# Shaping a nanobody against a RusA family nuclease

A lysine projects from a strand of the target, close to a hydrophobic patch and a glutamine-rich helix, and two glutamates of the starting nanobody pair with it. The target is a RusA family crossover junction endodeoxyribonuclease from Acidaminococcus fermentans. Nothing here is measured in a lab: structures and outcomes alike are computed.

Target: MAEREGDVYVFIIKGRPITKKNSSRWAGRGKLLPSASYKAYAQAALWQLKQQMRAQGLDPSGREPIPYAMAVTCHYWMPNRQSWPDLVGLLQATSDILQEAGIIQDDGLIVDYGNSHIEGISKENPKVDITIRTIPPGDPVYKINPKLKGVKE

Starting nanobody: QVQLQESGGGLVQAGGSLRLSCAASGSIGEILYEGWYRQAPGKQRELVAAIYDSGTTAYANSVKGRFTISRDNAANTVYLQMNSLKPEDTAVYYCNVLLEDADGDFYDYWGQGTQVTVSS

Predicted complex (target, then binder):
């Protein structure tokens, strides 16, 4: 198998950026369910990401996700000022979707969100631009972070 | 249908510069991002540089500070300016475009590749 050489990956999710808790519902037994709007967003996002994974050298089935420490930069565009989300909620939703798609092994491997922010308003093209940068072997984070123990170089 | 025409590759001495061009033609839909990938013998294809429709760029660590991606929207052309070239930059360079069609489906297109060879 050829040695993995890439250290940067790029993805786009089109659609109004949304958090999991914008319209949460109780499912009984004290559990929260994602809103119907989040579920629709996540399904569309998974479909879009699967189309992009092969171009990035990733398995479209999600069986070989990125297993390294990484920095993930997300730049968001909202369609309007209504229901303005918290950045941390957007980052959580995006990170969960990257894991669900099989792009990353575990969102706990994200150790830096870099220059992530809500860029502004785009009525016609709400989206998130996602840049993933793997952290090279030998970085001190691999000795500190227990989720990184056993990561094969 | 979209066709990508690459140009600008060749043989250059270490420390030199090249500018790759990728012109898109045909039934161009909405471009979501464009990128340059490279593949050296025995290695996996890797992303070198990308530019989103927003103008935001991303670079591999190995080329950051030496390579610059830019886009001429009027010409539907993306450029990769490669400065301070090293023998390690020797590879086939591929242009890649991600498009969204009218139905909202994403499609990626690839050029045929252009050889860049950097000699000592």
């Amino acid at each position: 198998m050829a040695e993995r050489e890439g250290d940067v990956y790029v993805f786009i999710i089109k659609g109004r950026p949304i958090t999991k808790k914008n319209s949460s519902r109780w499912a009984g037994r004290g559990k929260l369910l994602p809103s119907a709007s989040y579920k629709a967003y996540a399904q569309a996002a998974l479909w879009q990401l699967k189309q992009q994974m092969r171009a990035q050298g990733l398995d479209p089935s999600g069986r070989e996700p990125i297993p390294y420490a990484m920095a993930v930069t997300c730049h968001y565009w909202m369609p309007n000022r209504q229901s303005w989300p918290d950045l941390v909620g957007l980052l959580q939703a995006t990170s969960d979707i990257l894991q669900e798609a099989g792009i990353i092994q575990d969102d706990g491997l994200i150790v830096d969100y870099g220059n992530s922010h809500i860029e502004g308003i785009s009525k016609e093209n709400p989206k998130v631009d996602i840049t993933i940068r793997t952290i090279p072997p030998g970085d001190p984070v691999y000795k500190i972070n227990p989720k990184l123990k056993g990561v094969k170089e | 249908q979209v066709q990508l025409q690459e140009s600008g590759g060749g043989l250059v001495q270490a420390g030199g510069s090249l500018r790759l061009s990728c012109a898109a033609s045909g039934s161009i839909g909405e471009i979501l991002y464009e990128g340059w990938y490279r593949q050296a013998p025995g290695k996996q294809r890797e992303l070198v540089a990308a530019i989103y429709d927003s103008g935001t760029t991303a670079y591999a660590n190995s080329v950051k500070g030496r390579f610059t991606i830019s886009r001429d929207n009027a010409a539907n052309t993306v450029y990769l300016q490669m400065n301070s070239l090293k023998p390690e930059d020797t590879a086939v360079y591929y242009c890649n475009v991600l498009l969204e069609d009218a139905d909202g489906d994403f499609y990626d297109y690839w050029g045929q590749g252009t050889q860049v060879t950097v000699s000592s």

Residues are numbered sequentially along each chain, with no antibody numbering scheme. Every swap is in the binder, and each mutant is built on and compared with the reference, the best design so far.

## Mutant 1: F106L/Y107H

Problem: Before I order F106L/Y107H, is it predicted to hurt binding?

Solution: No, it is predicted to help, and both swaps enter the reference. In CDR3, Phe106 packs against target Lys14, Gln48 and Gln52. Leu106 keeps Gln48 and adds a backbone hydrogen bond to target Gln51, perhaps fitting the helix better. Position 107 makes no lasting contact either way.

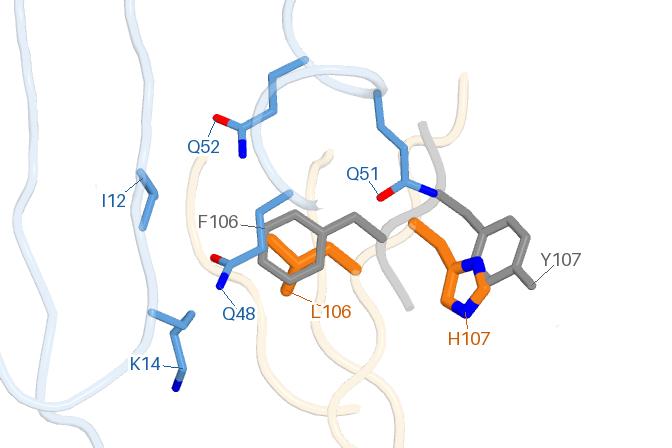
F106L/Y107H near target Lys14, Gln48 and Gln51, with old side chains gray, new ones orange and target residues blue. These views use one predicted model apiece and draw its polar contacts as dashes; only those that persist from model to model count as bonds in the text.

## Mutant 2: Y59Q/L106A

Problem: In the model, does Y59Q/L106A tighten or loosen the complex?

Solution: It loosens the modelled complex greatly. Gln59 in CDR2 keeps the backbone hydrogen bond to target Arg133, but Ala106 loses target Gln48 and only grazes Gln51. Alanine may be too short to reach the helix.

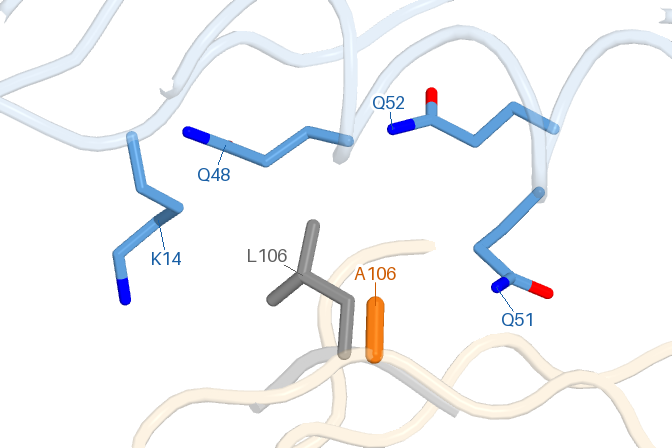
L106A near target Gln48 and Gln51.

## Mutant 3: L32T/L98M

Problem: If built, would L32T/L98M be expected to outbind the reference?

Solution: Probably not; they are predicted to be even. In CDR1, the smaller Thr32 keeps target Ile12 but loses Lys14. Met98 in CDR3 rests on target Gln52 as leucine does. New contacts from binder Tyr33 and Glu100 may offset the loss.

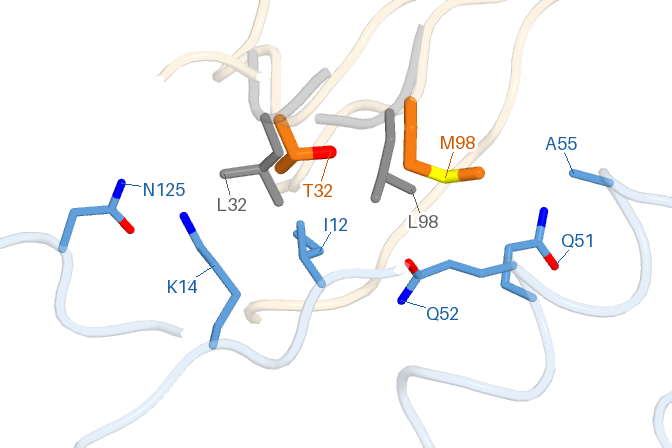
L32T/L98M near target Ile12, Lys14 and Gln52.

## Mutant 4: Y52F/D108N

Problem: How does Y52F/D108N stack up on predicted binding?

Solution: Ahead, so both swaps carry forward. Phe52 in CDR2 gives up hydrogen bonds to target Ile130 and Thr131 but still covers Val10, Ile12 and Asp129. In CDR3, Asp108 only brushes target Gln51, whereas Asn108 makes a backbone hydrogen bond to it and packs against it and Ala55. An uncharged residue may settle more easily on this helix.

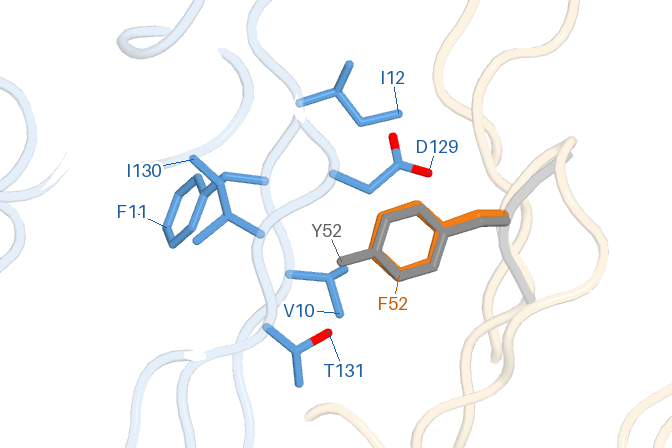
Y52F near target Val10, Ile12, Asp129 and Thr131.

## Mutant 5: Y59W/L106I

Problem: Before ordering Y59W/L106I, should I expect binding to suffer?

Solution: Yes, predicted binding suffers. Trp59 retains the backbone bond to target Arg133. Leu106 touches target Lys14 and Gln48 in the current reference, but Ile106 reaches only Gln48, and binder Asn108 leaves target Ala55. Isoleucine's branch near the backbone may fit poorly.

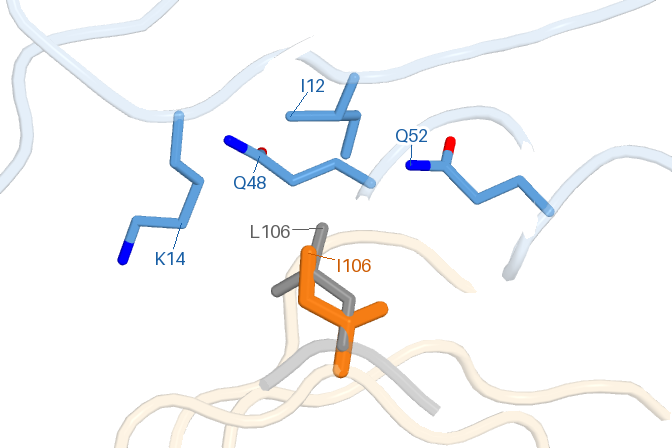
L106I near target Lys14 and Gln48.

## Mutant 6: E30S/D105Y

Problem: Is the computed complex tighter or looser with E30S/D105Y?

Solution: Neither; it is about unchanged. Ser30 in CDR1 forfeits the glutamate's salt bridge to target Lys14 and hydrogen bond to Asn125, so these appear dispensable. Position 105 in CDR3 goes from grazing target Trp47 to no stable contact.

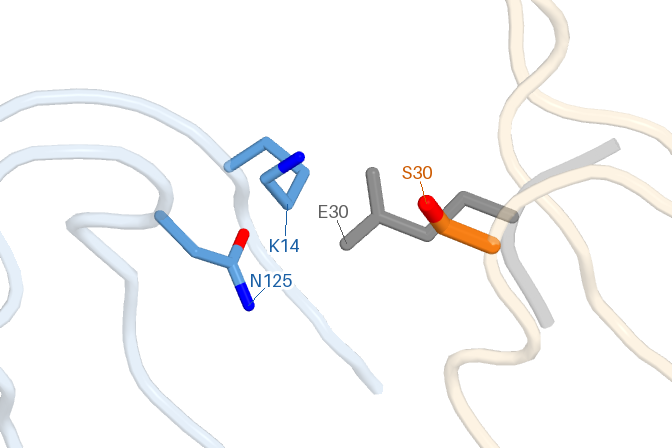
E30S near target Lys14 and Asn125.

## Mutant 7: T56S/N108L

Problem: Would T56S/N108L, once made, be expected to beat the reference?

Solution: Probably not; the prediction is a tie. Either residue at CDR2 position 56 just skims target His75. Leu108 keeps the bond to target Gln51 and the packing on Ala55, which suggests the amide side chain is unnecessary.

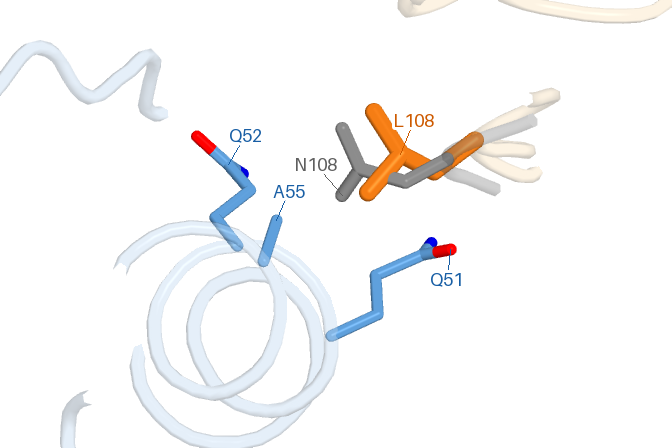
N108L near target Gln51 and Ala55.

## Mutant 8: A50E/E100Q

Problem: Where does A50E/E100Q stand on predicted binding?

Solution: Far behind, with no reliable docked structure. In the reference, Ala50 in CDR2 sits against target Val10, and Glu100 in CDR3 forms a salt bridge with target Lys14. Crowding a charge against valine, neutralizing the lysine's partner, or both could be responsible.

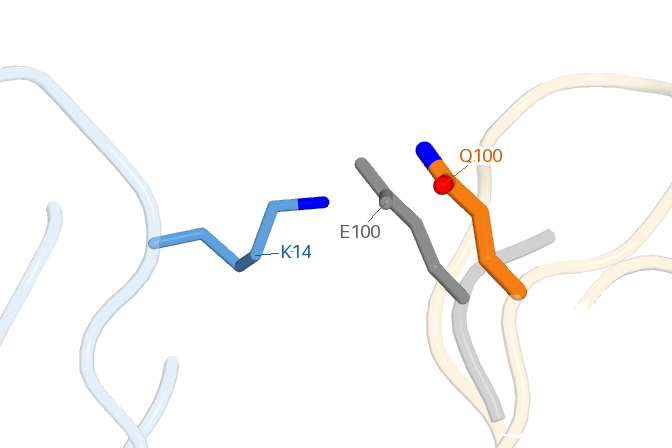
E100Q near target Lys14, with the mutant laid onto the reference's pose.

## Mutant 9: F52L/E100D

Problem: If I order F52L/E100D, does the model expect weaker binding?

Solution: Yes, predicted binding weakens. Asp100 preserves the salt bridge to target Lys14, while Leu52 loses target Val10 and Ile12 and keeps only Asp129. The ring probably spans that hydrophobic patch better.

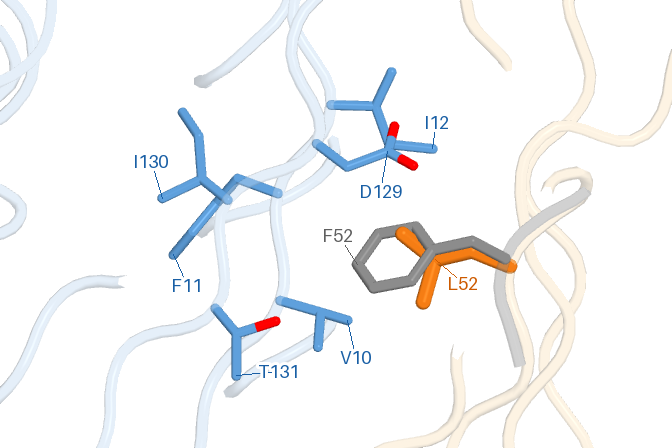
F52L near target Val10, Ile12 and Asp129.

## Mutant 10: S54G/L98W

Problem: Does S54G/L98W tighten or loosen the modelled complex?

Solution: It loosens in the model. Gly54 in CDR2 loses serine's packing against target Trp77. Trp98 leaves target Ile12 and lies along Gln51, Gln52 and Ala55. Its broader helix contact may not repay those losses.

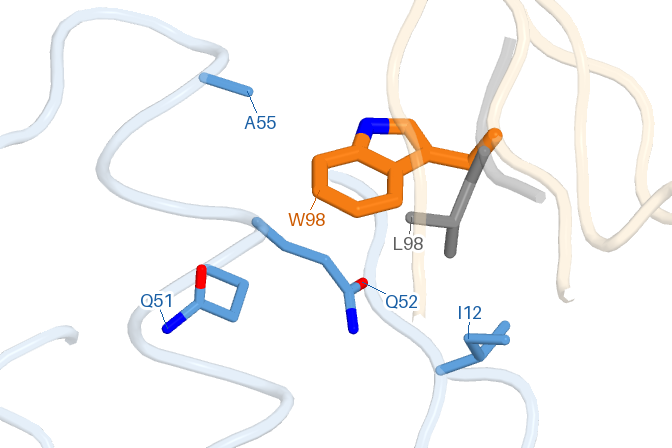
L98W near target Ile12, Gln51, Gln52 and Ala55.

## Mutant 11: F52I/L106D

Problem: Assuming F52I/L106D were built, should it outbind the reference?

Solution: Probably not; it is predicted to fall far short. Ile52 touches the same target residues as phenylalanine, but Asp106 loses the packing on target Lys14 and Gln48 and only skims the helix. This spot seems to suit a nonpolar side chain, although several contacts elsewhere shift too.

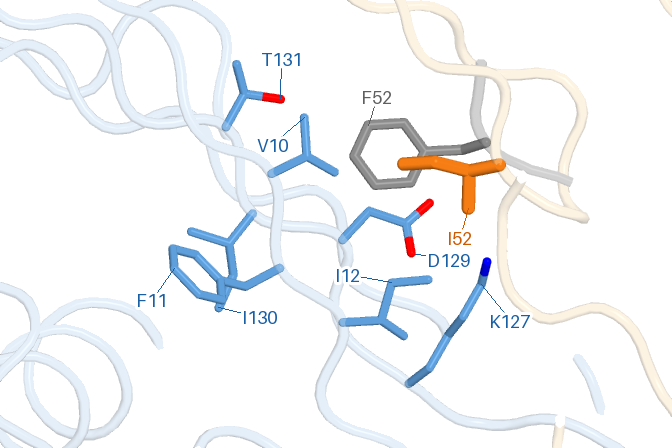
F52I near target Val10, Ile12 and Asp129.

## Mutant 12: L32Y/Y33I

Problem: How does L32Y/Y33I compare on predicted binding?

Solution: It comes out ahead and becomes the reference. Leu32 touches only target Lys14, whereas Tyr32 also packs against Ile12 and Lys127 and hydrogen-bonds to Asn125. Its ring and hydroxyl plausibly suit this mixed surface. Ile33, also in CDR1, adds target Phe11 to Val10 and Ile12.

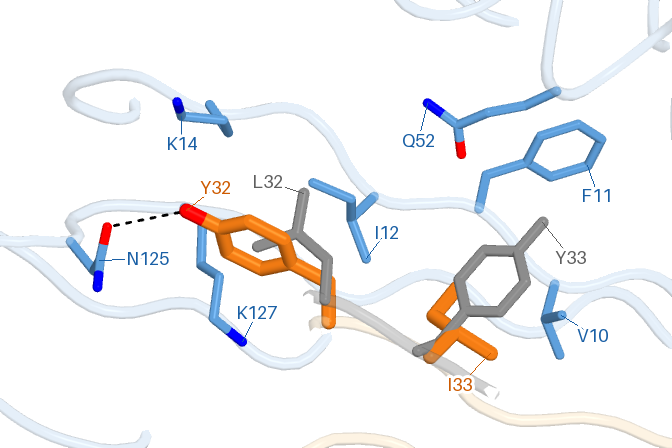
L32Y/Y33I near target Phe11, Ile12, Lys14, Asn125 and Lys127.

## Mutant 13: Y59F/G104Y

Problem: Before Y59F/G104Y goes on the order sheet, is it predicted to harm binding?

Solution: No, it is essentially neutral in the model. Phe59 holds target Arg133 through the backbone, like every residue tried there. Tyr104 in CDR3 turns glycine's faint contact with target Lys14 into a backbone hydrogen bond, without evident benefit.

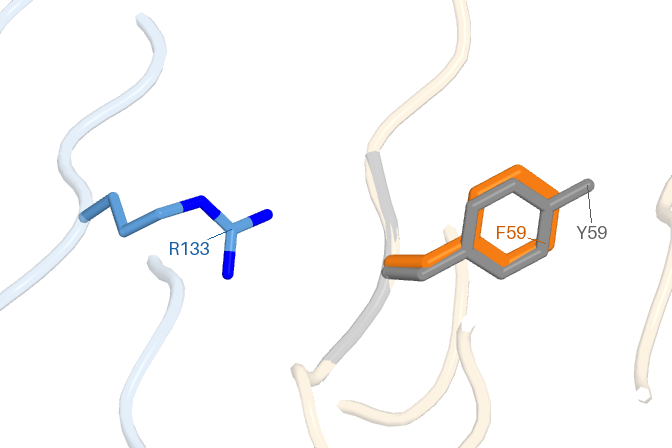
Y59F near target Arg133.

## Mutant 14: S54D/L98V

Problem: In the computation, does S54D/L98V tighten or loosen the complex?

Solution: The predicted complex is much looser, with no trustworthy placement of the binder. In the reference, Ser54 rests on target Trp77 and Leu98 on target Gln52. Asp54 might be repelled by nearby target Asp129, and valine might be too short.

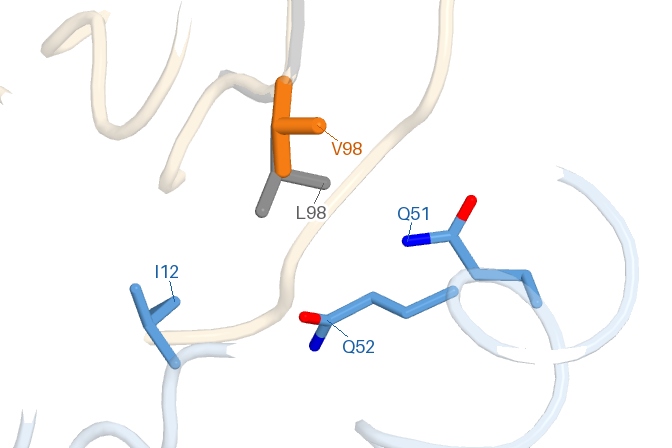
L98V near target Gln52, with the mutant laid onto the reference's pose.

## Mutant 15: D53N/E100D

Problem: If made, would D53N/E100D be expected to bind better?

Solution: Probably not; the model has them even. Asn53 in CDR2 trades a salt bridge with target Lys127 for a hydrogen bond, but escapes the like charge of target Asp129; these effects may cancel. Asp100 again pairs with target Lys14, which points to F52L as the likelier cost in mutant 9.

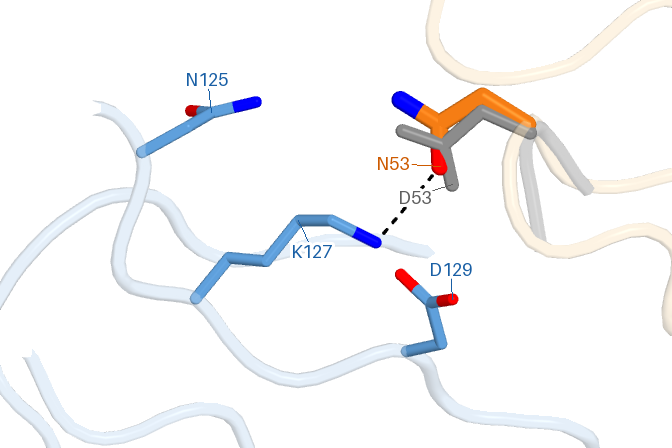
D53N near target Lys127 and Asp129.

## Mutant 16: I33Y/N108I

Problem: How does I33Y/N108I measure up on predicted binding?

Solution: Roughly level. Tyr33 keeps target Val10, Phe11 and Ile12 and adds a hydrogen bond to Gln52. Ile108 shifts from target Ala55 to Gln51 and Gln52. This hints that Tyr32 drives the gain in mutant 12, though no mutant isolates it.

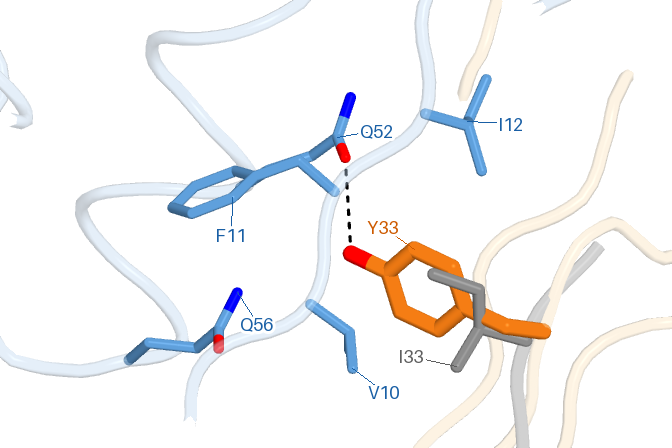
I33Y near target Val10, Phe11, Ile12 and Gln52.

## Mutant 17: F52I/S54I

Problem: Before I order F52I/S54I, does the model say it hurts binding?

Solution: Yes, predicted binding suffers badly. Ile52 loses target Ile12, Ile54 loses target Trp77, and binder Leu106 slips off target Ile12 and Gln48. Bulk at 54 or the missing ring at 52 may unseat the interface.

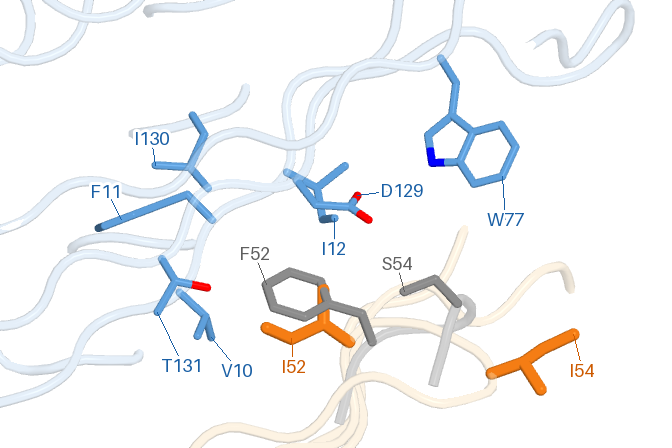
F52I/S54I near target Val10, Ile12, Trp77 and Asp129.

## What this target wants

The best design is mutant 12, carrying L32Y/Y33I/Y52F/F106L/Y107H/D108N. It is predicted to bind far better than the start, with a confidently modelled interface.

Final nanobody: QVQLQESGGGLVQAGGSLRLSCAASGSIGEIYIEGWYRQAPGKQRELVAAIFDSGTTAYANSVKGRFTISRDNAANTVYLQMNSLKPEDTAVYYCNVLLEDADGDLHNYWGQGTQVTVSS

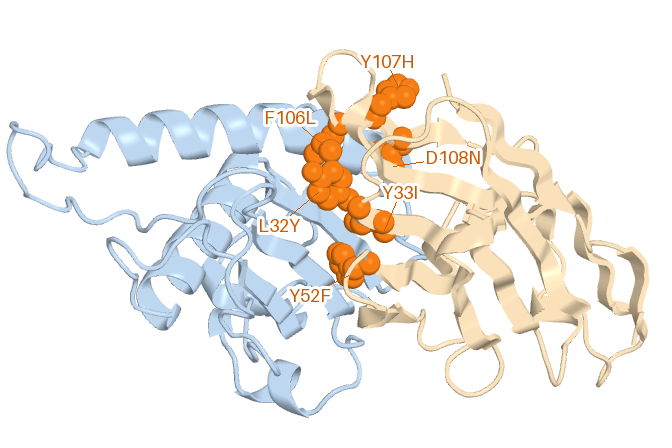
The final complex, with the target pale blue, the binder pale orange and side chains that differ from the start as orange spheres.

The predictions favor covering target Val10 and Ile12 with binder Phe52 and isoleucine or tyrosine at 33, with little Ala50 against the valine. Around target Lys14 they favor binder Tyr32, an acid at 100, and Leu106 reaching across to the helix. That helix suits leucine or methionine at binder position 98 and an uncharged residue at 108, while target Trp77 suits binder Ser54. Binder positions 30, 53, 56, 104 and 105 tolerate the swaps tried.

The predictions disfavor aliphatic residues at 52, a charge at 50, glutamine at 100, and the replacements tried for Ser54 and Leu106. Tryptophan or valine at 98 and glutamine or tryptophan at 59 also appear only in mutants that fall behind. Because all swaps come in pairs, each single-position preference remains an inference.